Minibinder design against a methyltransferase family protein from Actinomycetes

The starting design is a 77-residue minibinder that lays its second strand along a strand of the target, a methyltransferase family protein from Actinomycetes. All structures and effects on binding are computed estimates, untested by experiment.

Target sequence: MTDARLGGIVAWWSIVHTPPQVLPTIVAEFHRTLAPGGHLLLGFHAGDELVRRDRAYGHPVTVESYRHPPERVAGLLERVGFTVTARLVTQEPDAPQGACLLARRPAAG

Starting binder: MKKIKFKFNKKFIVKLGGKEILVEMWFSAETEEEVESQLKILEKALDIIDEDSKKFIKIVKKEIKKEYEKLLKERKQ

Predicted structure:
């Protein structure tokens, strides 16, 4: 991705296949490619686990989803220079918790 | 429950604060229920954020819905 070209990044359930050890790299890339003053909107499953499903309806298929602690993700964002401006953790009936983080790359002062 | 993959990567222009900004979006959902749940979370975020961010999120939500409707039309039998 080209440096500082984006005014906004939306990653909506795109890190559910990202292992925790790769998250710092991904978050650093978001910061590098987002212009100062830019918006980051990040949505994912909340938790601290890998969930493996070995069956989808009628088919033998493996689906793997990482759930990430929202506070850990927010910490990663802050470490690379984001300001986290909103944090939401929700619970839907019979569903994993959802998390939404809104962050800004600060304007260059 | 029917498994329907909705995944896209898209760039689009948003007019925000008198400027045009380029936004890149990645979206993923495995089922229709997940699409609905993920959009509901986005709606809830509108209740807790500042006014400038509300405009950004409203536009993002509209764009996700547009892509979702397109995918549903492509999948309709």
């Amino acid at each position: 991705m080209t440096d500082a070209r984006l005014g906004g990044i939306v990653a909506w359930w795109s890190i559910v296949h990202t292992p925790p050890q790769v998250l710092p790299t991904i978050v650093a890339e978001f910061h590098r490619t987002l212009a100062p003053g830019g918006h980051l909107l990040l949505g994912f499953h909340a938790g601290d686990e890998l969930v493996r499903r070995d069956r989808a309806y009628g088919h033998p298929v493996t689906v793997e989803s990482y759930r990430h602690p929202p506070e850990r993700v927010a910490g990663l964002l802050e470490r690379v220079g984001f300001t986290v401006t909103a944090r939401l953790v929700t619970q839907e009936p019979d569903a994993p918790q959802g998390a939404c983080l809104l962050a800004r790359r600060p304007a260059a002062g | 429950m029917k498994k329907i993959k909705f995944k896209f990567n898209k760039k689009f222009i948003v007019k925000l604060g008198g400027k045009e900004i380029l936004v890149e979006m990645w979206f993923s959902a495995e089922t229709e229920e997940e699409v609905e749940s993920q959009l509901k979370i986005l709606e809830k975020a509108l209740d807790i954020i500042d006014e400038d961010s509300k405009k950004f999120i409203k536009i993002v939500k509209k764009e996700i819905k547009k892509e979702y409707e397109k995918l549903l039309k492509e999948r309709k039998q």

The binder's Leu22, Glu24, Trp26 and Ser28 make backbone hydrogen bonds along the target from Gly7 to Trp12. In its first helix, Gln38, Ile41 and Leu42 gather around target Trp12, and Lys44 forms a salt bridge with target Glu92. Its second helix sets Phe56, Ile57 and Val60 against a patch including target Val10, His39 and Leu41.

Trial 1. The binder is modified through Q38M, K40E, L42R and A45G, and its predicted affinity holds about steady. In the binder's first helix, Met38 lacks the glutamine's hydrogen bond to target Trp12, and the other replacements make no lasting contact. The pose shifts, trading the salt bridge to target Glu92 for one between binder Asp50 and target Arg104, so gains may offset losses. The starting design remains the running best.

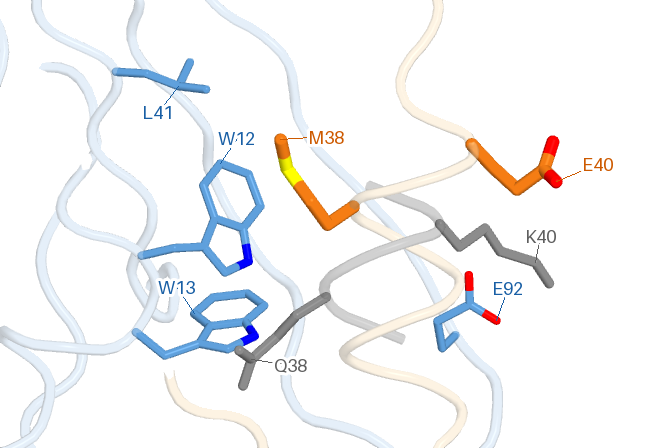
Q38M and K40E near target Trp12, Trp13, Leu41 and Glu92, with old side chains gray, new ones orange and target residues blue. Each close-up shows one of several predicted models, with close polar atoms joined by dashes; the text counts only contacts that most of the models share.

Trial 2. The model says L16F and V23A weaken the interface. Both strand positions keep their partners, binder residue 16 against target His39 and residue 23 against target Gly8. Alanine may cover the glycine less well than valine, but the contacts do not explain the decline.

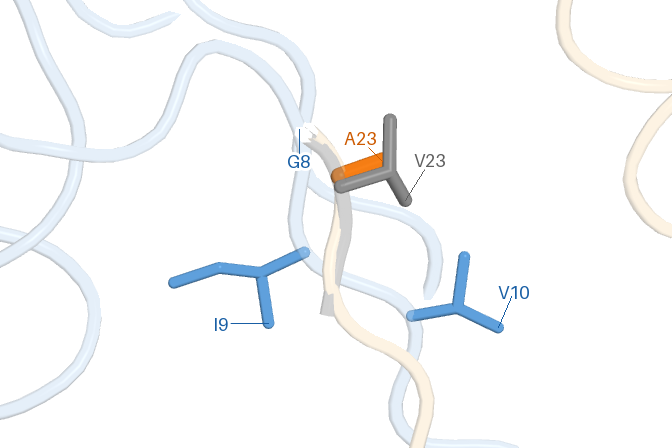
V23A beside target Gly8, Ile9 and Val10.

Trial 3. The predicted effect of L22A, V23Q, M25W and S28D is much weaker binding. The model cannot place this variant reliably. All the replacements lie in the pairing strand, where binder Leu22, Val23 and Met25 had covered target Leu6, Gly8 and Val10. Disturbing that nonpolar row plausibly undermines the pairing.

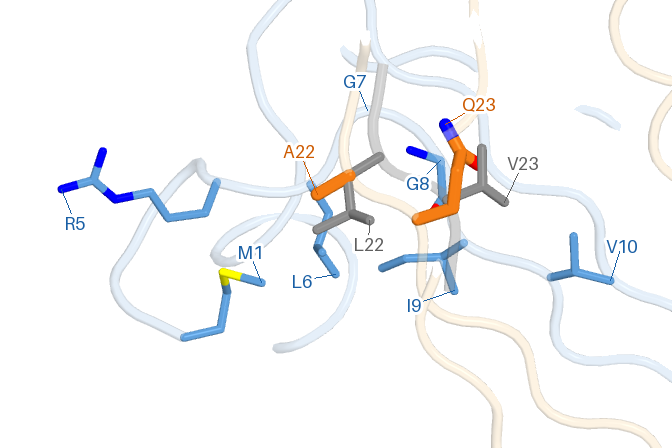
L22A and V23Q with target residues including Leu6, Gly7, Gly8 and Val10.

Trial 4. The L16F, L22Q and L42V variant's predicted grip is far looser than before, and no dependable pose emerges. Polar glutamine replaces the binder leucine resting on target Leu6, while valine shortens the side chain that reached target Trp12 and Leu41. Their separate effects are unknown.

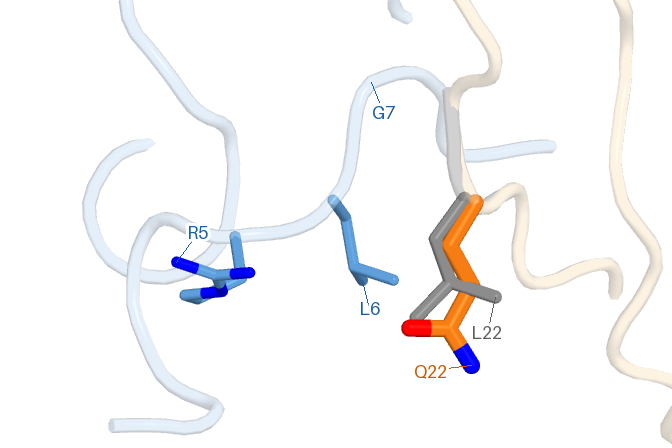
L22Q near target Arg5, Leu6 and Gly7.

Trial 5. Following W26Y, S28L and K40N, the modelled complex shows greatly impaired binding. The strand slides, with binder Glu20 taking over the backbone bond to target Gly7 from Leu22. Binder Tyr26 leaves target Ile9 for Val16 and His17, Leu28 leaves target Trp12 for Tyr57 and Val63, and Asn40 loses a faint contact with target Glu92. The new contacts evidently do not compensate.

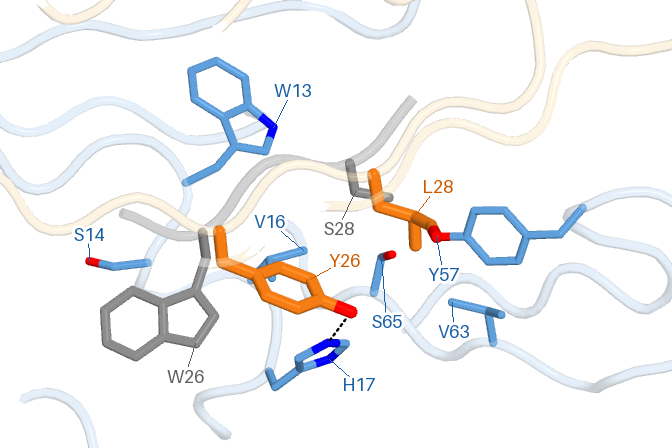
W26Y and S28L near target Val16, His17, Tyr57 and Val63, with the old binder laid onto the new pose.

Trial 6. With Q38N, K44R and F56I, predicted affinity falls sharply, and the binder's placement becomes uncertain. Asparagine may be too short for binder Gln38's hydrogen bond to target Trp12, and isoleucine lacks the ring that spanned target Gly8, Val10 and His39. Arginine preserves the charge facing target Glu92, but none of these changes can be judged alone.

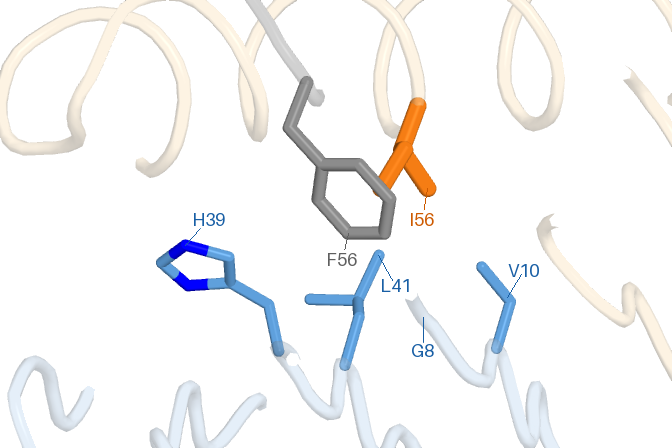
F56I beside target Gly8, Val10, His39 and Leu41.

Trial 7. According to the model, K3E, E24V, Q38R and I41M weaken the interface. Binder Val24 keeps the glutamate's backbone bonds, and Glu3 is clear of the target. Binder Arg38 loses the hydrogen bond to target Trp12, while Met41 leaves target Trp13 and reaches toward Leu88, Thr90 and Cys100. The salt bridge to target Glu92 also goes, suggesting a less well seated helix.

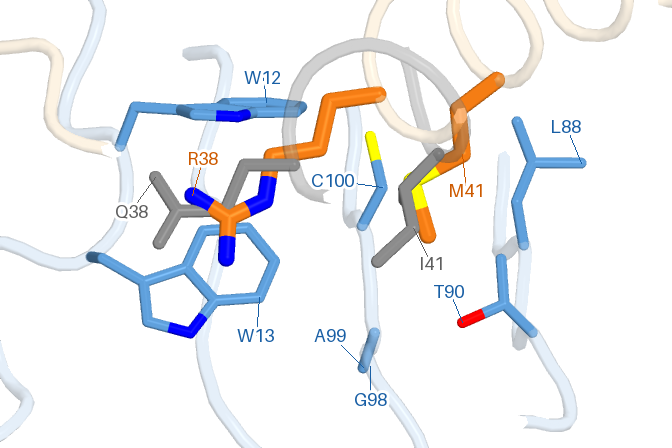
I41M and Q38R among target Trp12, Trp13, Leu88, Thr90 and Cys100.

Trial 8. K3R, S28A, L42V and I57Q are expected to make binding much weaker. No trustworthy pose is available to explain it. Binder Lys3 had only grazed the target, and Ser28 had bonded through its backbone. Likelier causes are the changes to binder Leu42 and Ile57, both nonpolar partners of target Leu41.

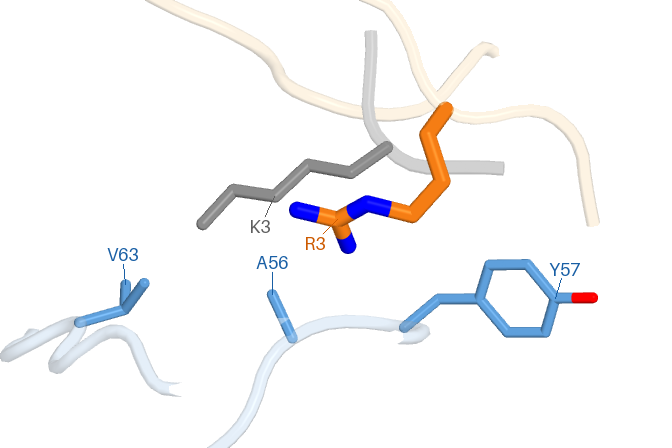
K3R near target Ala56, Tyr57 and Val63, with the variant laid onto the earlier design's pose.

Trial 9. The E24V, M25L, S28N and A45F variant has a tighter predicted grip than before. Binder Ala45 had only brushed target Leu88 and Cys100, whereas Phe45 spreads over these and Leu41, Ala86, Arg87, Leu101 and Leu102. Covering that largely hydrophobic surface is the likeliest gain, though it is not isolated. Binder Val24 and Leu25 keep their contacts, and Asn28 adds a hydrogen bond to the target's Trp13 backbone. Despite losing binder Gln38's hydrogen bond and Ile49's contact with target Leu102, this becomes the running best.

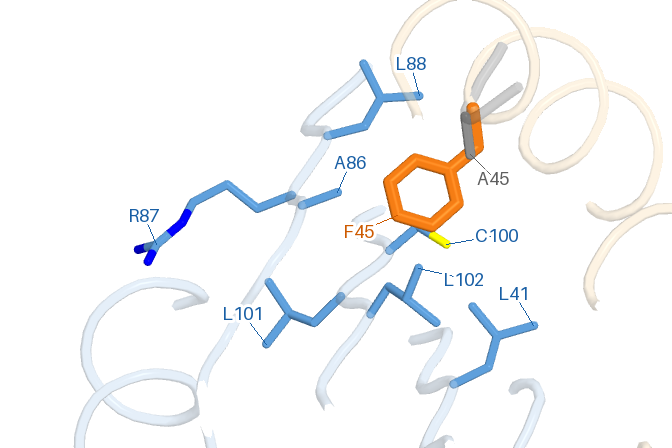
A45F against target Leu41, Ala86, Leu88, Cys100 and Leu102.

Trial 10. After Q38H and L42A, the complex shows improved binding in the model. Binder His38 hydrogen-bonds to target Trp12 and stays against Trp13, while Ala42 only skims Trp12. The strand shifts by two residues, so binder Glu20 now pairs with target Gly7 and Gly8, and Leu22 with Gly8 and Val10. The smaller alanine may leave room for this seating, although a similar slide in trial 5 suggests that shifting alone is not enough. Both replacements join the running best.

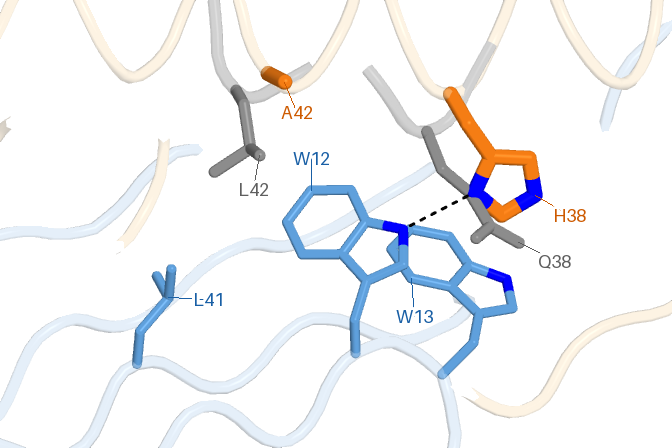
Q38H and L42A beside target Trp12, Trp13 and Leu41.

Trial 11. The binder is modified through I4L, L22Q and A29V, and its computed affinity drops steeply, leaving no reliable pose. Binder residues 4 and 29 had no persistent target contact, whereas Leu22 lay against target Leu6. Losing that hydrophobic pairing is a reasonable suspect, as in trial 4, though effects on the binder's fold are also possible.

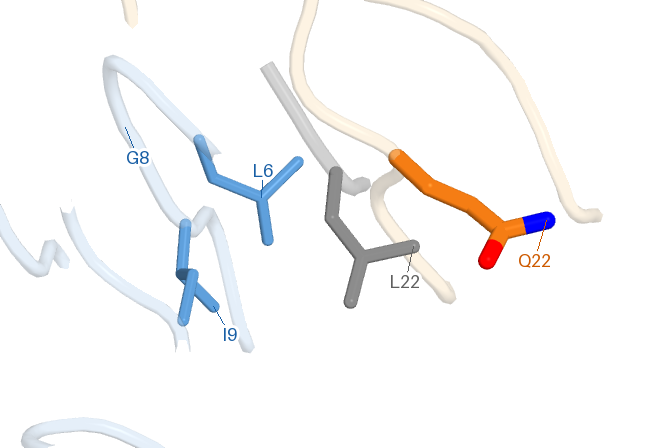
L22Q near target Leu6, Gly8 and Ile9, with the variant laid onto the earlier design's pose.

Trial 12. The model says I4Q, S53L and I57A greatly weaken the interface. In the binder's second helix, Leu53 settles against target His39 and Leu102, which serine had only grazed. Binder Ala57, however, gives up target Trp12 and scarcely reaches Leu41, and Ile49 loses target Leu102. Gln4 stays away from the target. The lost packing may outweigh the added leucine.

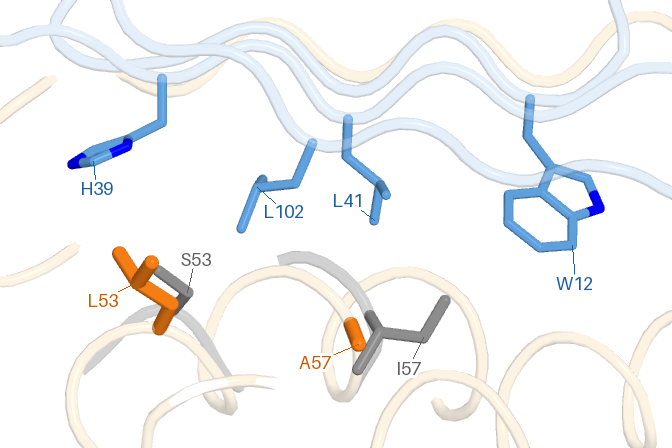
S53L and I57A among target Trp12, His39, Leu41 and Leu102.

Trial 13. The predicted effect of M1S, K3D and I49V is stronger binding. Binder residues 1 and 3 have no regular target contact before or after, and loop residue 49 rests on target Leu102 in both designs. Binder Ile57 even loses target Trp12, so the contacts do not account for the gain. All three replacements pass into the running best.

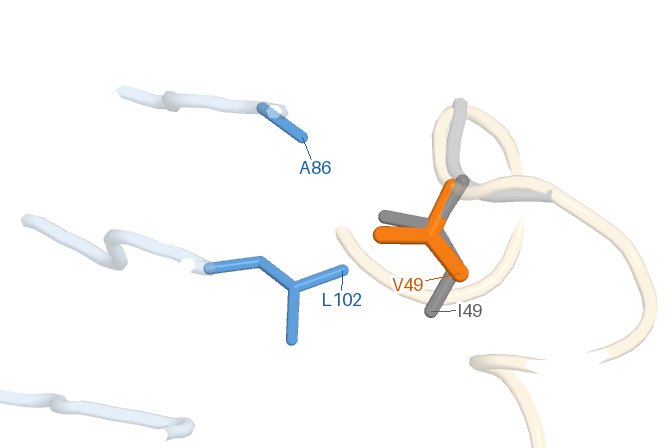
I49V beside target Ala86 and Leu102.

Trial 14. The E20V, L22W, E34W and I41F variant's modelled grip is much looser than before. Binder Val20 and Trp22 keep their backbone bonds, and Phe41 touches more of the target, including Leu88 and Cys100. But binder Trp34 exchanges a salt bridge with target Arg53 for contact with Pro96, and Trp26 loses its hydrogen bond to target His17. Added bulk appears to be a poor substitute for these polar links.

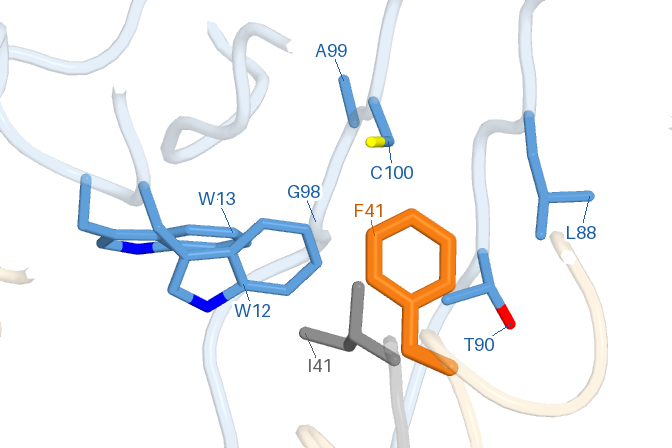
I41F among target Trp12, Trp13, Leu88, Thr90 and Cys100.

Trial 15. Following I4T, E34M, S37R and F45W, predicted binding is severely impaired. Binder Trp45 misses target Leu41 and Leu102, suggesting that the larger ring fits less well than phenylalanine. Binder Met34 forfeits the salt bridge to target Arg53, and Thr4 a faint contact with target Tyr57. Binder Arg37 reaches target Glu92 and Ala95, but hydrogen bonds to target His17 and Thr90 disappear.

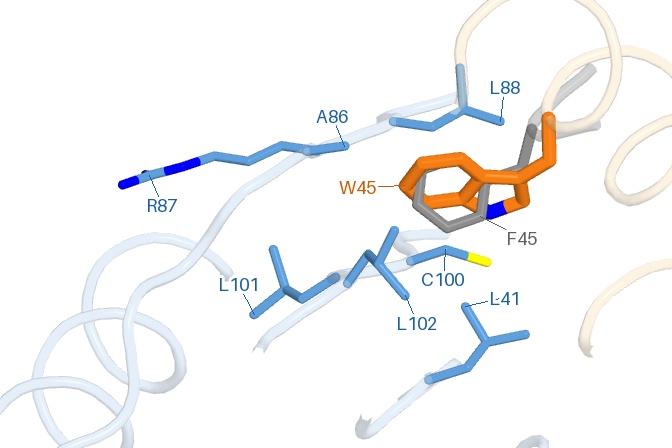
F45W against target Leu41, Ala86, Leu88, Cys100 and Leu102.

Trial 16. With L22P and W26L, the binder's predicted affinity falls. The strand slips back to its original alignment, and binder Glu20 loses its pairing with target Gly7 and Gly8. Proline has no backbone NH to donate, which may disfavor the pairing that binder Leu22 had made. Binder Leu26 still touches target Ser14 but loses the tryptophan's contacts with His17.

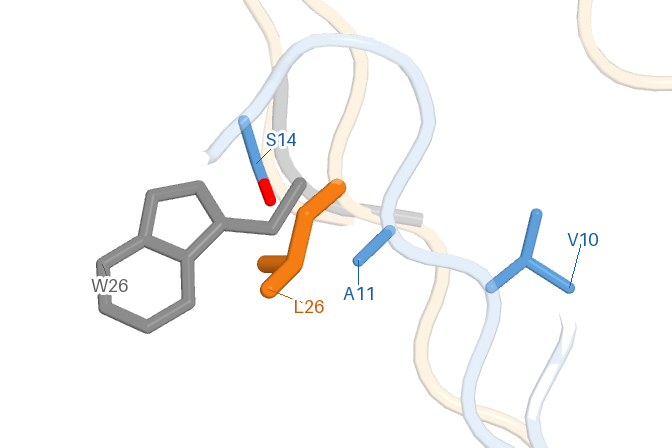
W26L near target Val10, Ala11 and Ser14, with the old binder laid onto the new pose.

Trial 17. The model says N28Q, E30Y, K40N and A42E weaken the interface considerably. Binder Gln28 remains marginal, and Tyr30 gains packing against target Arg53, Val61 and Val63. Binder Asn40 leaves target Glu92, while Glu42 leaves target Trp12 and brings its negative charge close to Glu92. Repulsion there may contribute, along with binder Phe27's lost contact with target Trp12. The running best is unchanged.

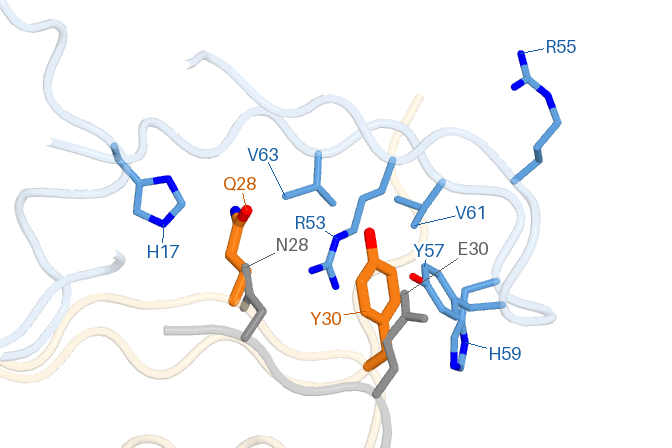
E30Y and N28Q near target Arg53, Tyr57, Val61 and Val63.

The best design overall comes from trial 13 and is predicted to bind far better than the start, with a confidently modelled interface. It carries M1S, K3D, E24V, M25L, S28N, Q38H, L42A, A45F and I49V.

Final binder: SKDIKFKFNKKFIVKLGGKEILVVLWFNAETEEEVESHLKIAEKFLDIVDEDSKKFIKIVKKEIKKEYEKLLKERKQ

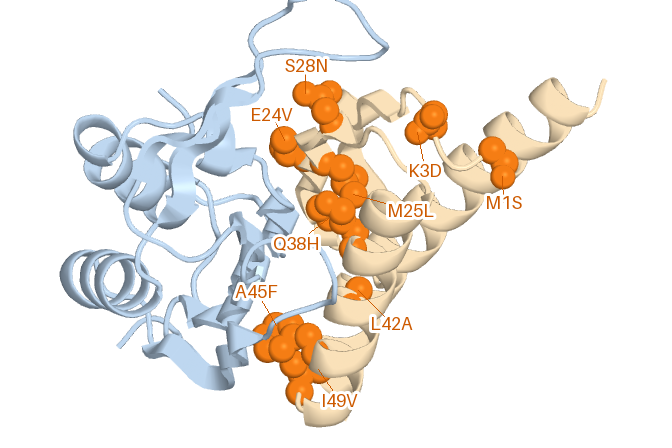
The final complex, with the target pale blue, the binder pale orange and side chains that differ from the start as orange spheres.

Because replacements always came in groups, preferences at single positions are inferences. The predictions favor a strand whose backbone pairs with target Gly7, Gly8, Val10 and Trp12 through binder residues 20, 22, 24 and 26. They favor keeping binder Leu22 against target Leu6 and binder Trp26 against target Ser14 and His17, since every variant altering either is predicted to bind worse.

In the binder's first helix, the predictions favor phenylalanine at 45 on the surface around target Leu88, Cys100 and Leu102. Around target Trp12 and Trp13, they favor a hydrogen-bonding histidine at binder position 38, isoleucine at 41 and a small alanine at 42. Binder Phe56 and Ile57 supply hydrophobic cover for target Leu41, while binder Glu34 and Lys44 complement the charges of target Arg53 and Glu92.

The predictions argue against glutamine or proline at binder position 22, a small or polar residue at 57, an acid at 42, and extra bulk at 41 or beyond phenylalanine at 45. They favor filling the target's hydrophobic surface while keeping the strand pairing and surrounding polar links intact.